# Fitting a helical minibinder to a Vibrio GIY-YIG nuclease family protein

How can a small protein cover a surface that is part greasy and part charged? This site, on a GIY-YIG nuclease family protein from Vibrio, mixes tyrosine rings and aliphatic side chains with an aspartate, threonines and exposed backbone. Covering nonpolar groups releases water favorably, but any polar group covered with them needs a new partner.

Target sequence: MNPGYIYIMEDQSNCNIVKVGYSEDPIQRLRQLYTTGTPLPYIITYLWGVKDMLNAERVAHAVLEGHRVNPNREFFYIVPPMSNLPGQYCPDTCDCYLYTLAGLIEERFSDCNIEAIPIDLNWFKQKYAERLQLFPEGVKGFT

Starting binder, 64 residues: QLSPEEKREFLRRVFDLVMNYDLSEEELRALVREHAREFGIPEEGVARAFRIMRQLRLIRRAMQ

Backbone model:
């Protein structure tokens, strides 16, 4: 068993793309993902504590398989591109749709008997505030 | 002004109306306005809710 977290991280450069992954240390993961090729850090918008990260991630990715941006990477469209629609949506529309996708993931965790404890992000951010100060002001890893 | 939780609850209701019912745009606008009234949302927030509703409606049609 590999206890840790499942995260959904929003791309601040494109509100329609999220990264869905696992980590024992989501703050270190945010730091690792903030490279010179990334103009803004990701933001954690959903976080679950799980008893087996690999199994939980596999289940979460299965829910979102039709949303995958690149089949070899772990990035997902919130709203998949469609030929007869504009490719840009306002952030509130993306937030609405992402809330529903997160709910589908939670349903699938329950259906698969995966205990997934939603983590209060305000609590998590306050608990790790010192580590989060390593990011530039105004571009923190949380909402 | 709405709390972040109230805003999410309102937007969840807009999403549900658009995705889970077969309503005309006029019917959707009427229901969205009714819910906005219940949440105490000012007119500028109603206009924003209509833009979100229309984007969601276009997404639903494209997925069908």

The binder's first and third helices face a target helix bearing Asp92, Thr93, Cys96, Tyr97, Tyr99 and Thr100, and the third also reaches a loop spanning the target's Val79 to Cys90. Each candidate makes one swap in the running best, initially the starting binder. All structures and effects on binding here are computed, not measured.

## 1. Binder position 55

The swap is glutamine 55 to asparagine. In the third helix, the glutamine lies against the target's Tyr89 and Thr93, hydrogen bonding to Thr93 and the Cys90 backbone. The candidate is predicted to bind more weakly and is dropped. No reliable binding geometry emerges; an amide one carbon shorter probably cannot reach both partners.

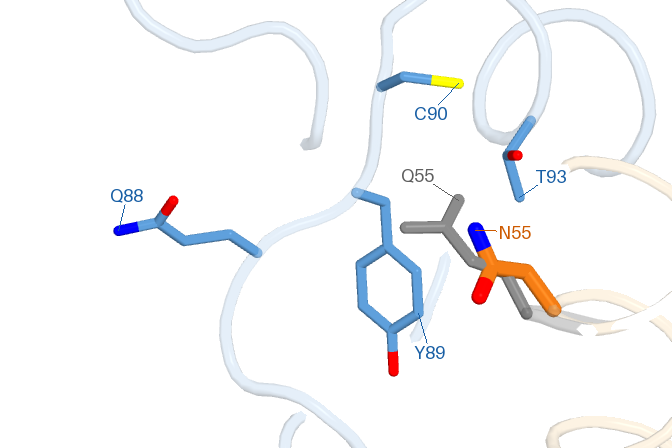
Glutamine 55 to asparagine near the target's Tyr89, Cys90 and Thr93, with the old side chain gray, the new one orange and target residues blue. Each close-up shows one of several predicted models, with close polar atoms joined by dashes; the text counts only contacts that most of the models share.

## 2. Binder position 7

Changing lysine 7 to asparagine replaces a first-helix residue that forms a salt bridge with the target's Asp92. Predicted binding hardly moves, so the lysine stays. Asn7 finds no lasting partner, and the binder's Leu11 leaves the target's Cys96. The bridge seems dispensable, as ion pairs competing with water often are.

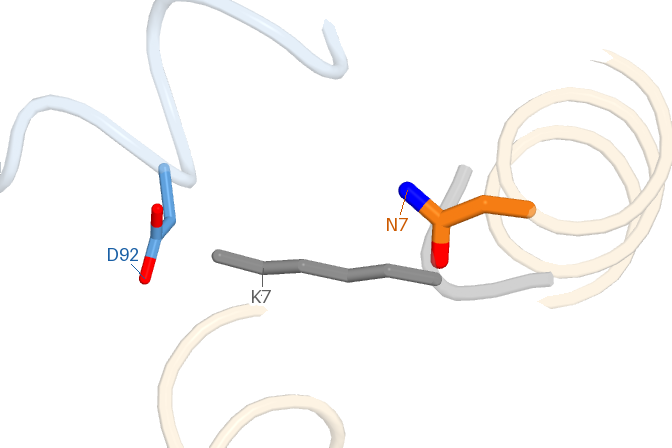
Lysine 7 to asparagine, with the target's Asp92.

## 3. Binder position 52

This candidate changes isoleucine 52 to lysine, where the third helix rests on the target's Asp92. It is predicted to bind more weakly and is set aside. Its placement on the target becomes uncertain. Although an aspartate might seem to invite a positive charge, there may be too little room or water here for lysine.

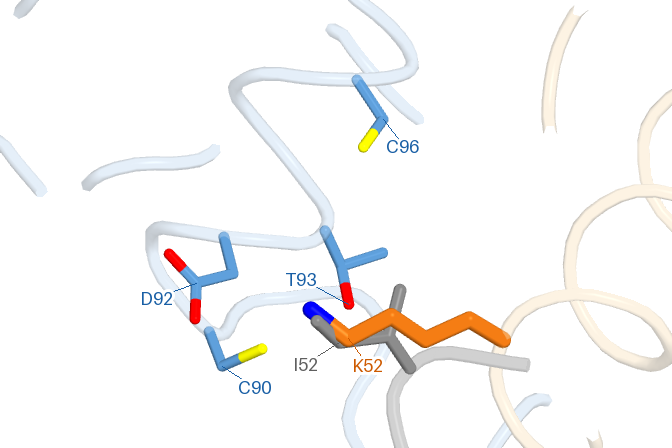
Isoleucine 52 to lysine, near the target's Asp92, Thr93 and Cys96.

## 4. Binder position 12

In the first helix, the swap is arginine 12 to glutamine. The arginine leans on the target's Tyr99. Binding is predicted to be much the same, and the running best stands. Gln12 still meets that ring, suggesting that charge is unnecessary. The binder's Leu11 and Ile52 newly touch the target's Asp92 and Cys90, respectively, without evident benefit.

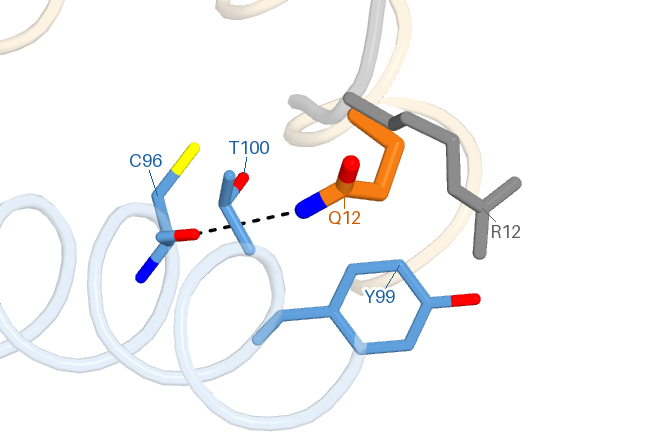
Arginine 12 to glutamine, beside the target's Tyr99.

## 5. Binder position 56

Next comes leucine 56 to asparagine, at a third-helix position in contact with the target's Thr93. Weaker binding is predicted, and leucine remains. The model settles on no dependable arrangement. The two residues are similarly shaped, so the likely cost is covering a polar amide where hydrocarbon sat.

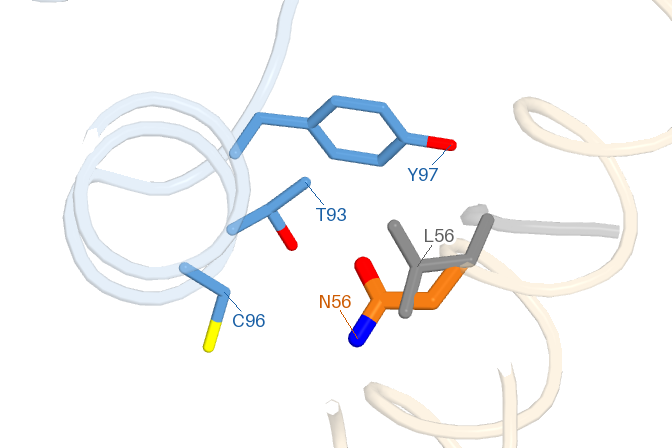
Leucine 56 to asparagine, facing the target's Thr93, Cys96 and Tyr97.

## 6. Binder position 11

The swap of leucine 11 to lysine alters a first-helix contact with the target's Cys96. The prediction is essentially unchanged, and the swap is not kept. Lys11 retains that contact and forms salt bridges with the target's Asp92 and Asp95, while the binder's Lys7 loses its bridge to Asp92. The gain and loss may cancel.

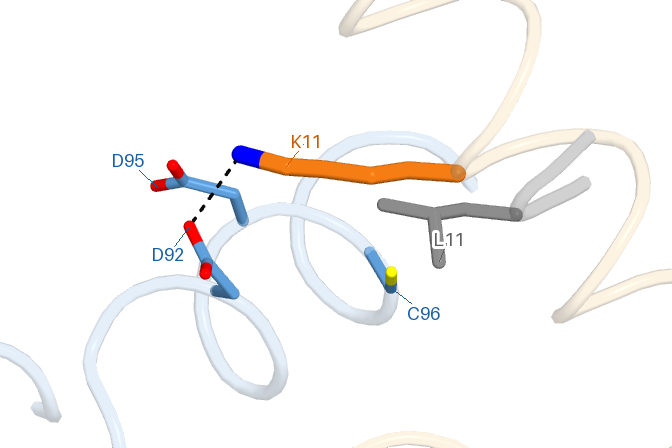
Leucine 11 to lysine, with the target's Asp92, Asp95 and Cys96.

## 7. Binder position 52

Here the change is isoleucine 52 to glutamate, again at the residue resting on the target's Asp92. The candidate is predicted to bind more weakly and is discarded. It has no trustworthy docked structure. Repulsion from the aspartate is plausible, but the earlier lysine result suggests that either charge is hard to accommodate.

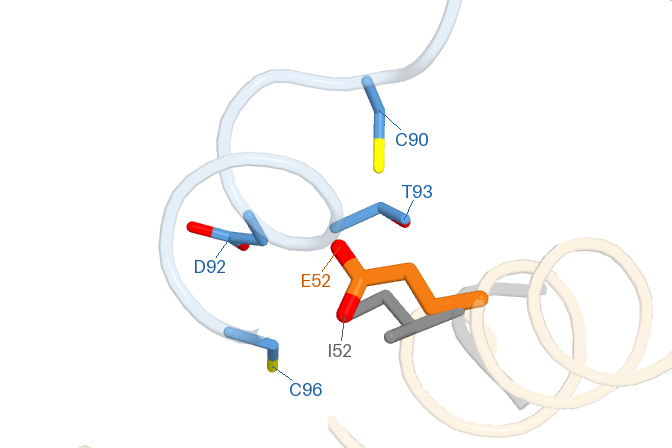
Isoleucine 52 to glutamate, laid onto the earlier design's pose near the target's Asp92 and Cys96.

## 8. Binder position 52

The swap of isoleucine 52 to valine trims one carbon from the same contact with the target's Asp92. This candidate is predicted to bind far more tightly and becomes the running best. Val52 still touches Asp92, and the binder's Leu11 now does too. So modest a change in contacts hardly explains the gain, though a smaller nonpolar group may let the helices seat better.

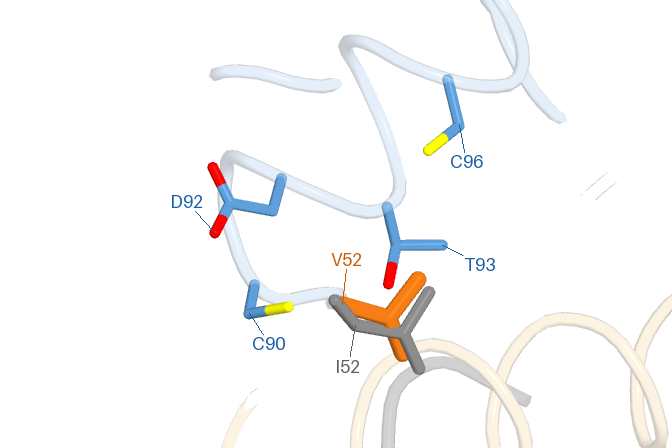
Isoleucine 52 to valine, near the target's Asp92, Thr93 and Cys96.

## 9. Binder position 56

With Val52 in place, leucine 56 to asparagine is tried again, replacing the side chain against the target's Thr93. Predicted binding is far weaker, so the swap is rejected. Asn56 only grazes the target's Thr93 and Cys96, and the binder's Met63 parts from the target's Tyr97. Both results suggest that nonpolar bulk here steadies the third helix.

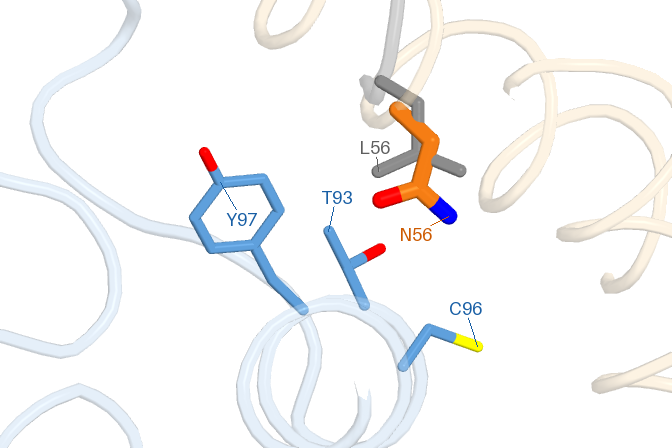
Leucine 56 to asparagine, with the target's Thr93, Cys96 and Tyr97.

## 10. Binder position 59

Further along the third helix, the swap is isoleucine 59 to tyrosine. The isoleucine nestles among the target's Val79, Tyr89 and Tyr97. The candidate is predicted to bind far more weakly and goes no further. No convincing complex forms in the model, perhaps because a long, rigid phenol overfills this hollow.

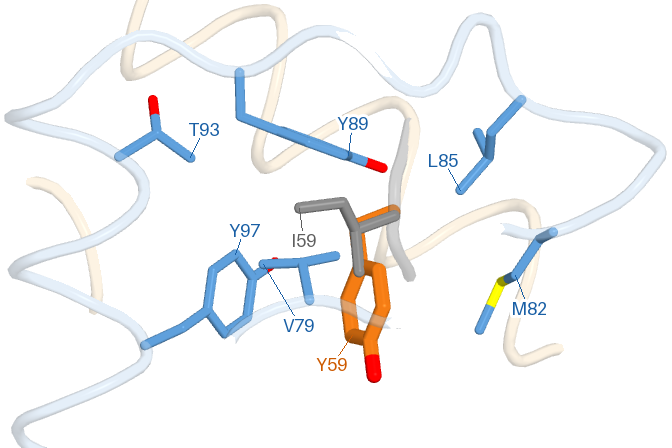
Isoleucine 59 to tyrosine, among the target's Val79, Tyr89 and Tyr97.

## 11. Binder position 51

This candidate changes arginine 51 to aspartate, at a third-helix residue that just brushes the target's Cys90. Binding is predicted to weaken, and arginine is retained. Asp51 makes no persistent contact. Losing so faint a touch explains little; the cause may be negative charge near an acidic surface, or aspartate's poor fit in helices.

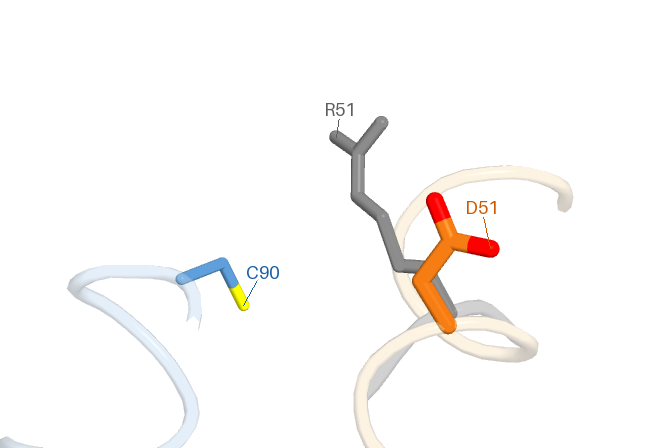
Arginine 51 to aspartate, near the target's Cys90.

## 12. Binder position 55

The swap of glutamine 55 to glutamate concerns the residue that touches the target's Tyr89 and hydrogen bonds to its Thr93 and Cys90 backbone. The candidate is predicted to bind more tightly and takes over as the running best. Glu55 preserves all these contacts. It has the reach that asparagine lacks, and its carboxylate probably accepts stronger hydrogen bonds than an amide does.

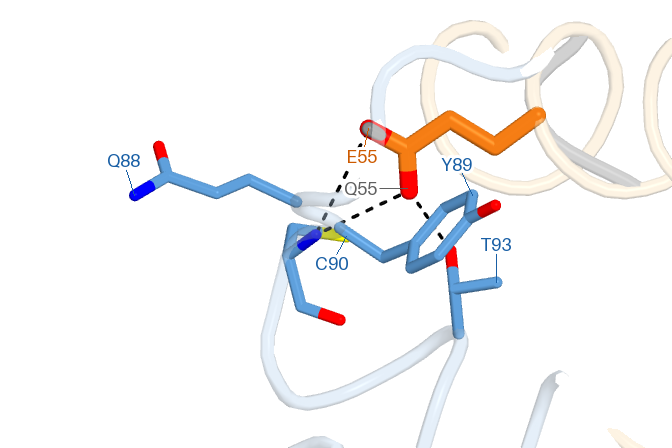
Glutamine 55 to glutamate, with the target's Tyr89, Cys90 and Thr93.

## 13. Binder position 12

Changing arginine 12 to glycine removes the side chain lying on the target's Tyr99. The prediction is for weaker binding, so the swap is dropped. Gly12 scarcely reaches the ring, which the binder's Arg8 now meets. Among other shifts, the binder's Met19 and Met63 both leave the target's Tyr97. Lost packing and a more flexible helix could each contribute.

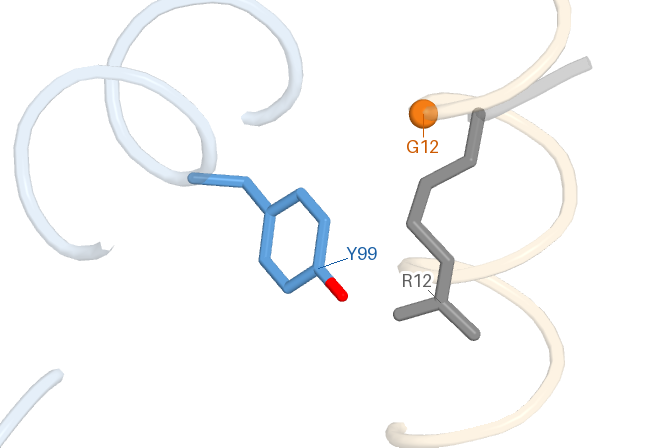
Arginine 12 to glycine, beside the target's Tyr99.

## 14. Binder position 11

The swap is leucine 11 to tyrosine, at a residue now touching the target's Asp92 and Cys96. The candidate is predicted to bind about equally well, leaving the running best unchanged. Tyr11 keeps both contacts, while the binder's Arg8 and Val52 gain the target's Tyr99 and Thr93, respectively. Accepting both lysine and tyrosine, this position is probably fairly open.

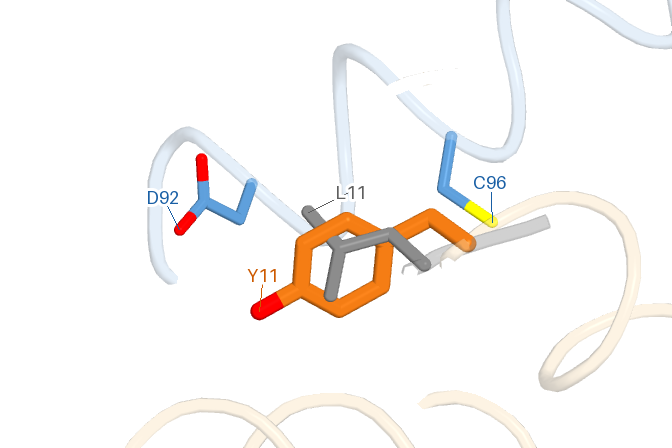
Leucine 11 to tyrosine, with the target's Asp92 and Cys96.

## 15. Binder position 62

Near the third helix's end, alanine 62 to methionine enlarges a residue touching the target's Leu85. Far weaker binding is predicted, and alanine stays. Met62 touches the target's Asn84 as well as Leu85, and the binder's Leu58 also reaches Leu85. These added contacts do not explain the loss, though the longer side chain may crowd the loop.

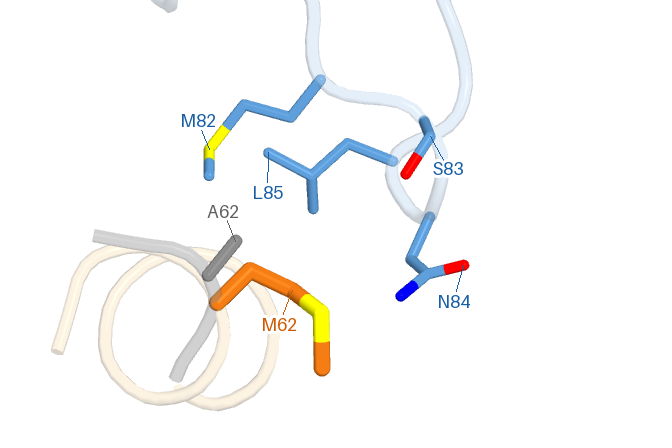
Alanine 62 to methionine, by the target's Met82, Asn84 and Leu85.

## 16. Binder position 15

The swap of phenylalanine 15 to alanine removes a first-helix ring that covers the target's Cys96, Tyr97 and Thr100. Predicted to bind more tightly, the candidate becomes the running best. Ala15 touches only Cys96, but the binder's Arg12 gains a hydrogen bond to the target's Tyr46, and its Asp16 packs against and hydrogen bonds to the target's Tyr99. The binder's Lys7 loses its salt bridge, and its Met63 leaves the target's Tyr97. The ring may have been propping the helix away from these new partners.

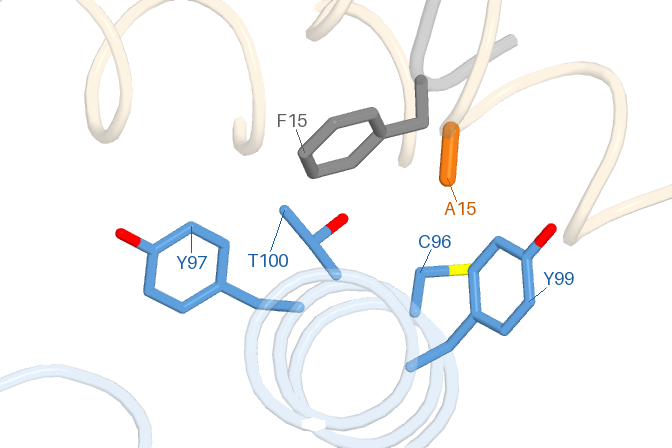
Phenylalanine 15 to alanine, facing the target's Cys96, Tyr97 and Thr100.

## 17. Binder position 12

This candidate changes arginine 12 to phenylalanine. The arginine now hydrogen bonds to the target's Tyr46 while resting on its Tyr99. Predicted binding holds level, and the swap is not adopted. Phe12 gives up the hydrogen bond but touches the target's Cys96 and Tyr99. Together with glutamine and glycine, it suggests that a substantial side chain matters more than any particular chemistry.

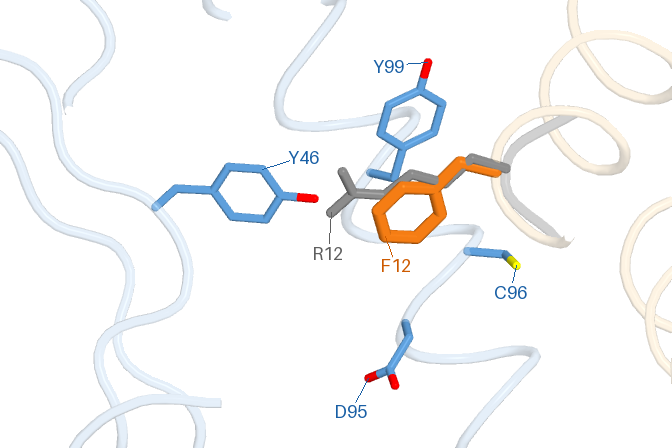
Arginine 12 to phenylalanine, among the target's Tyr46, Cys96 and Tyr99.

## 18. Binder position 52

The swap is valine 52 to glutamate, replacing a residue set against the target's Asp92 and Cys96. The candidate is predicted to bind far more weakly and is rejected. Its position on the target is unresolved. As before, a partly buried carboxylate beside the aspartate is the likely difficulty.

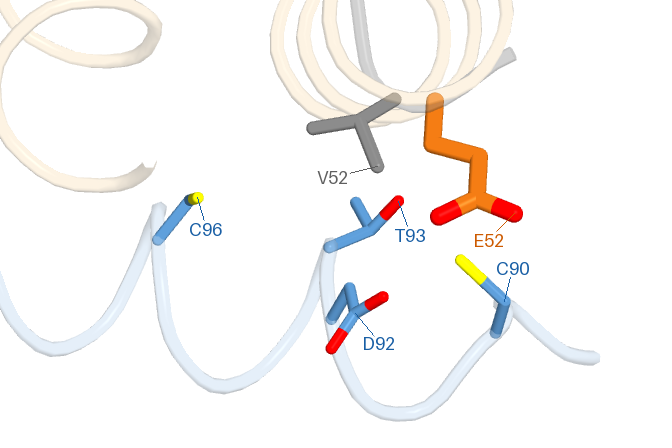
Valine 52 to glutamate, laid onto the earlier design's pose near the target's Asp92 and Cys96.

## 19. Binder position 4

Early in the first helix, proline 4 to glutamine changes a residue with no regular target contact. No appreciable change in binding is predicted, and proline remains. Gln4 also stays clear of the target, which probably accounts for the indifference.

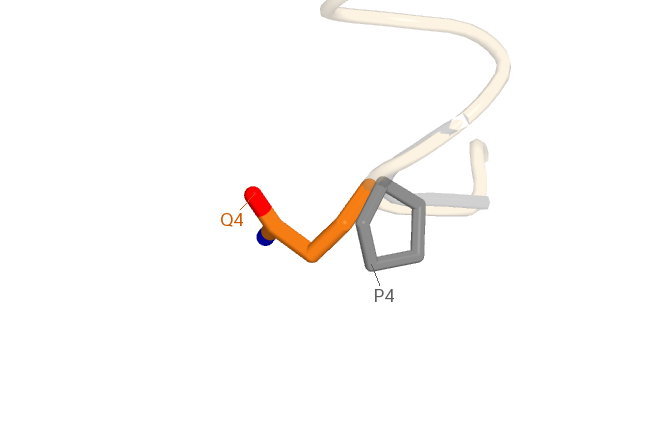
Proline 4 to glutamine, with no target residue close enough to draw.

## What this target wants from a binder

The best design is candidate 16, which carries isoleucine 52 to valine, glutamine 55 to glutamate and phenylalanine 15 to alanine. It is predicted to bind far more tightly than the starting binder, with a confidently modelled interface.

Final binder: QLSPEEKREFLRRVADLVMNYDLSEEELRALVREHAREFGIPEEGVARAFRVMRELRLIRRAMQ

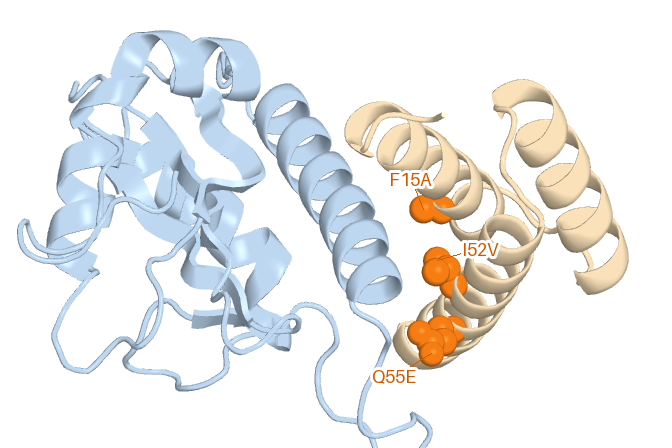
The whole final complex, with the target pale blue, the binder pale orange and the side chains that differ from the start as orange spheres.

The predictions favor a closely fitted third helix. Binder position 52 suits a small nonpolar residue against the target's Asp92 and Cys96, and position 55 a glutamate long enough to reach the target's Thr93 and Cys90 backbone. The binder's Leu56 and Ile59 supply aliphatic packing around the target's Thr93, Tyr89 and Tyr97, while its Ala62 stays small beside the target's loop.

On the binder's first helix, the predictions favor alanine over phenylalanine at 15, with Asp16 bonding to the target's Tyr99 and a sizeable side chain at 12. Positions 4, 7 and 11 tolerate the swaps tried, and extra salt bridges from 11 bring no predicted advantage.

The changes to avoid, by these predictions, are either charge at binder position 52, asparagine at 55 or 56, aspartate at 51, glycine at 12, and added bulk at 59 or 62.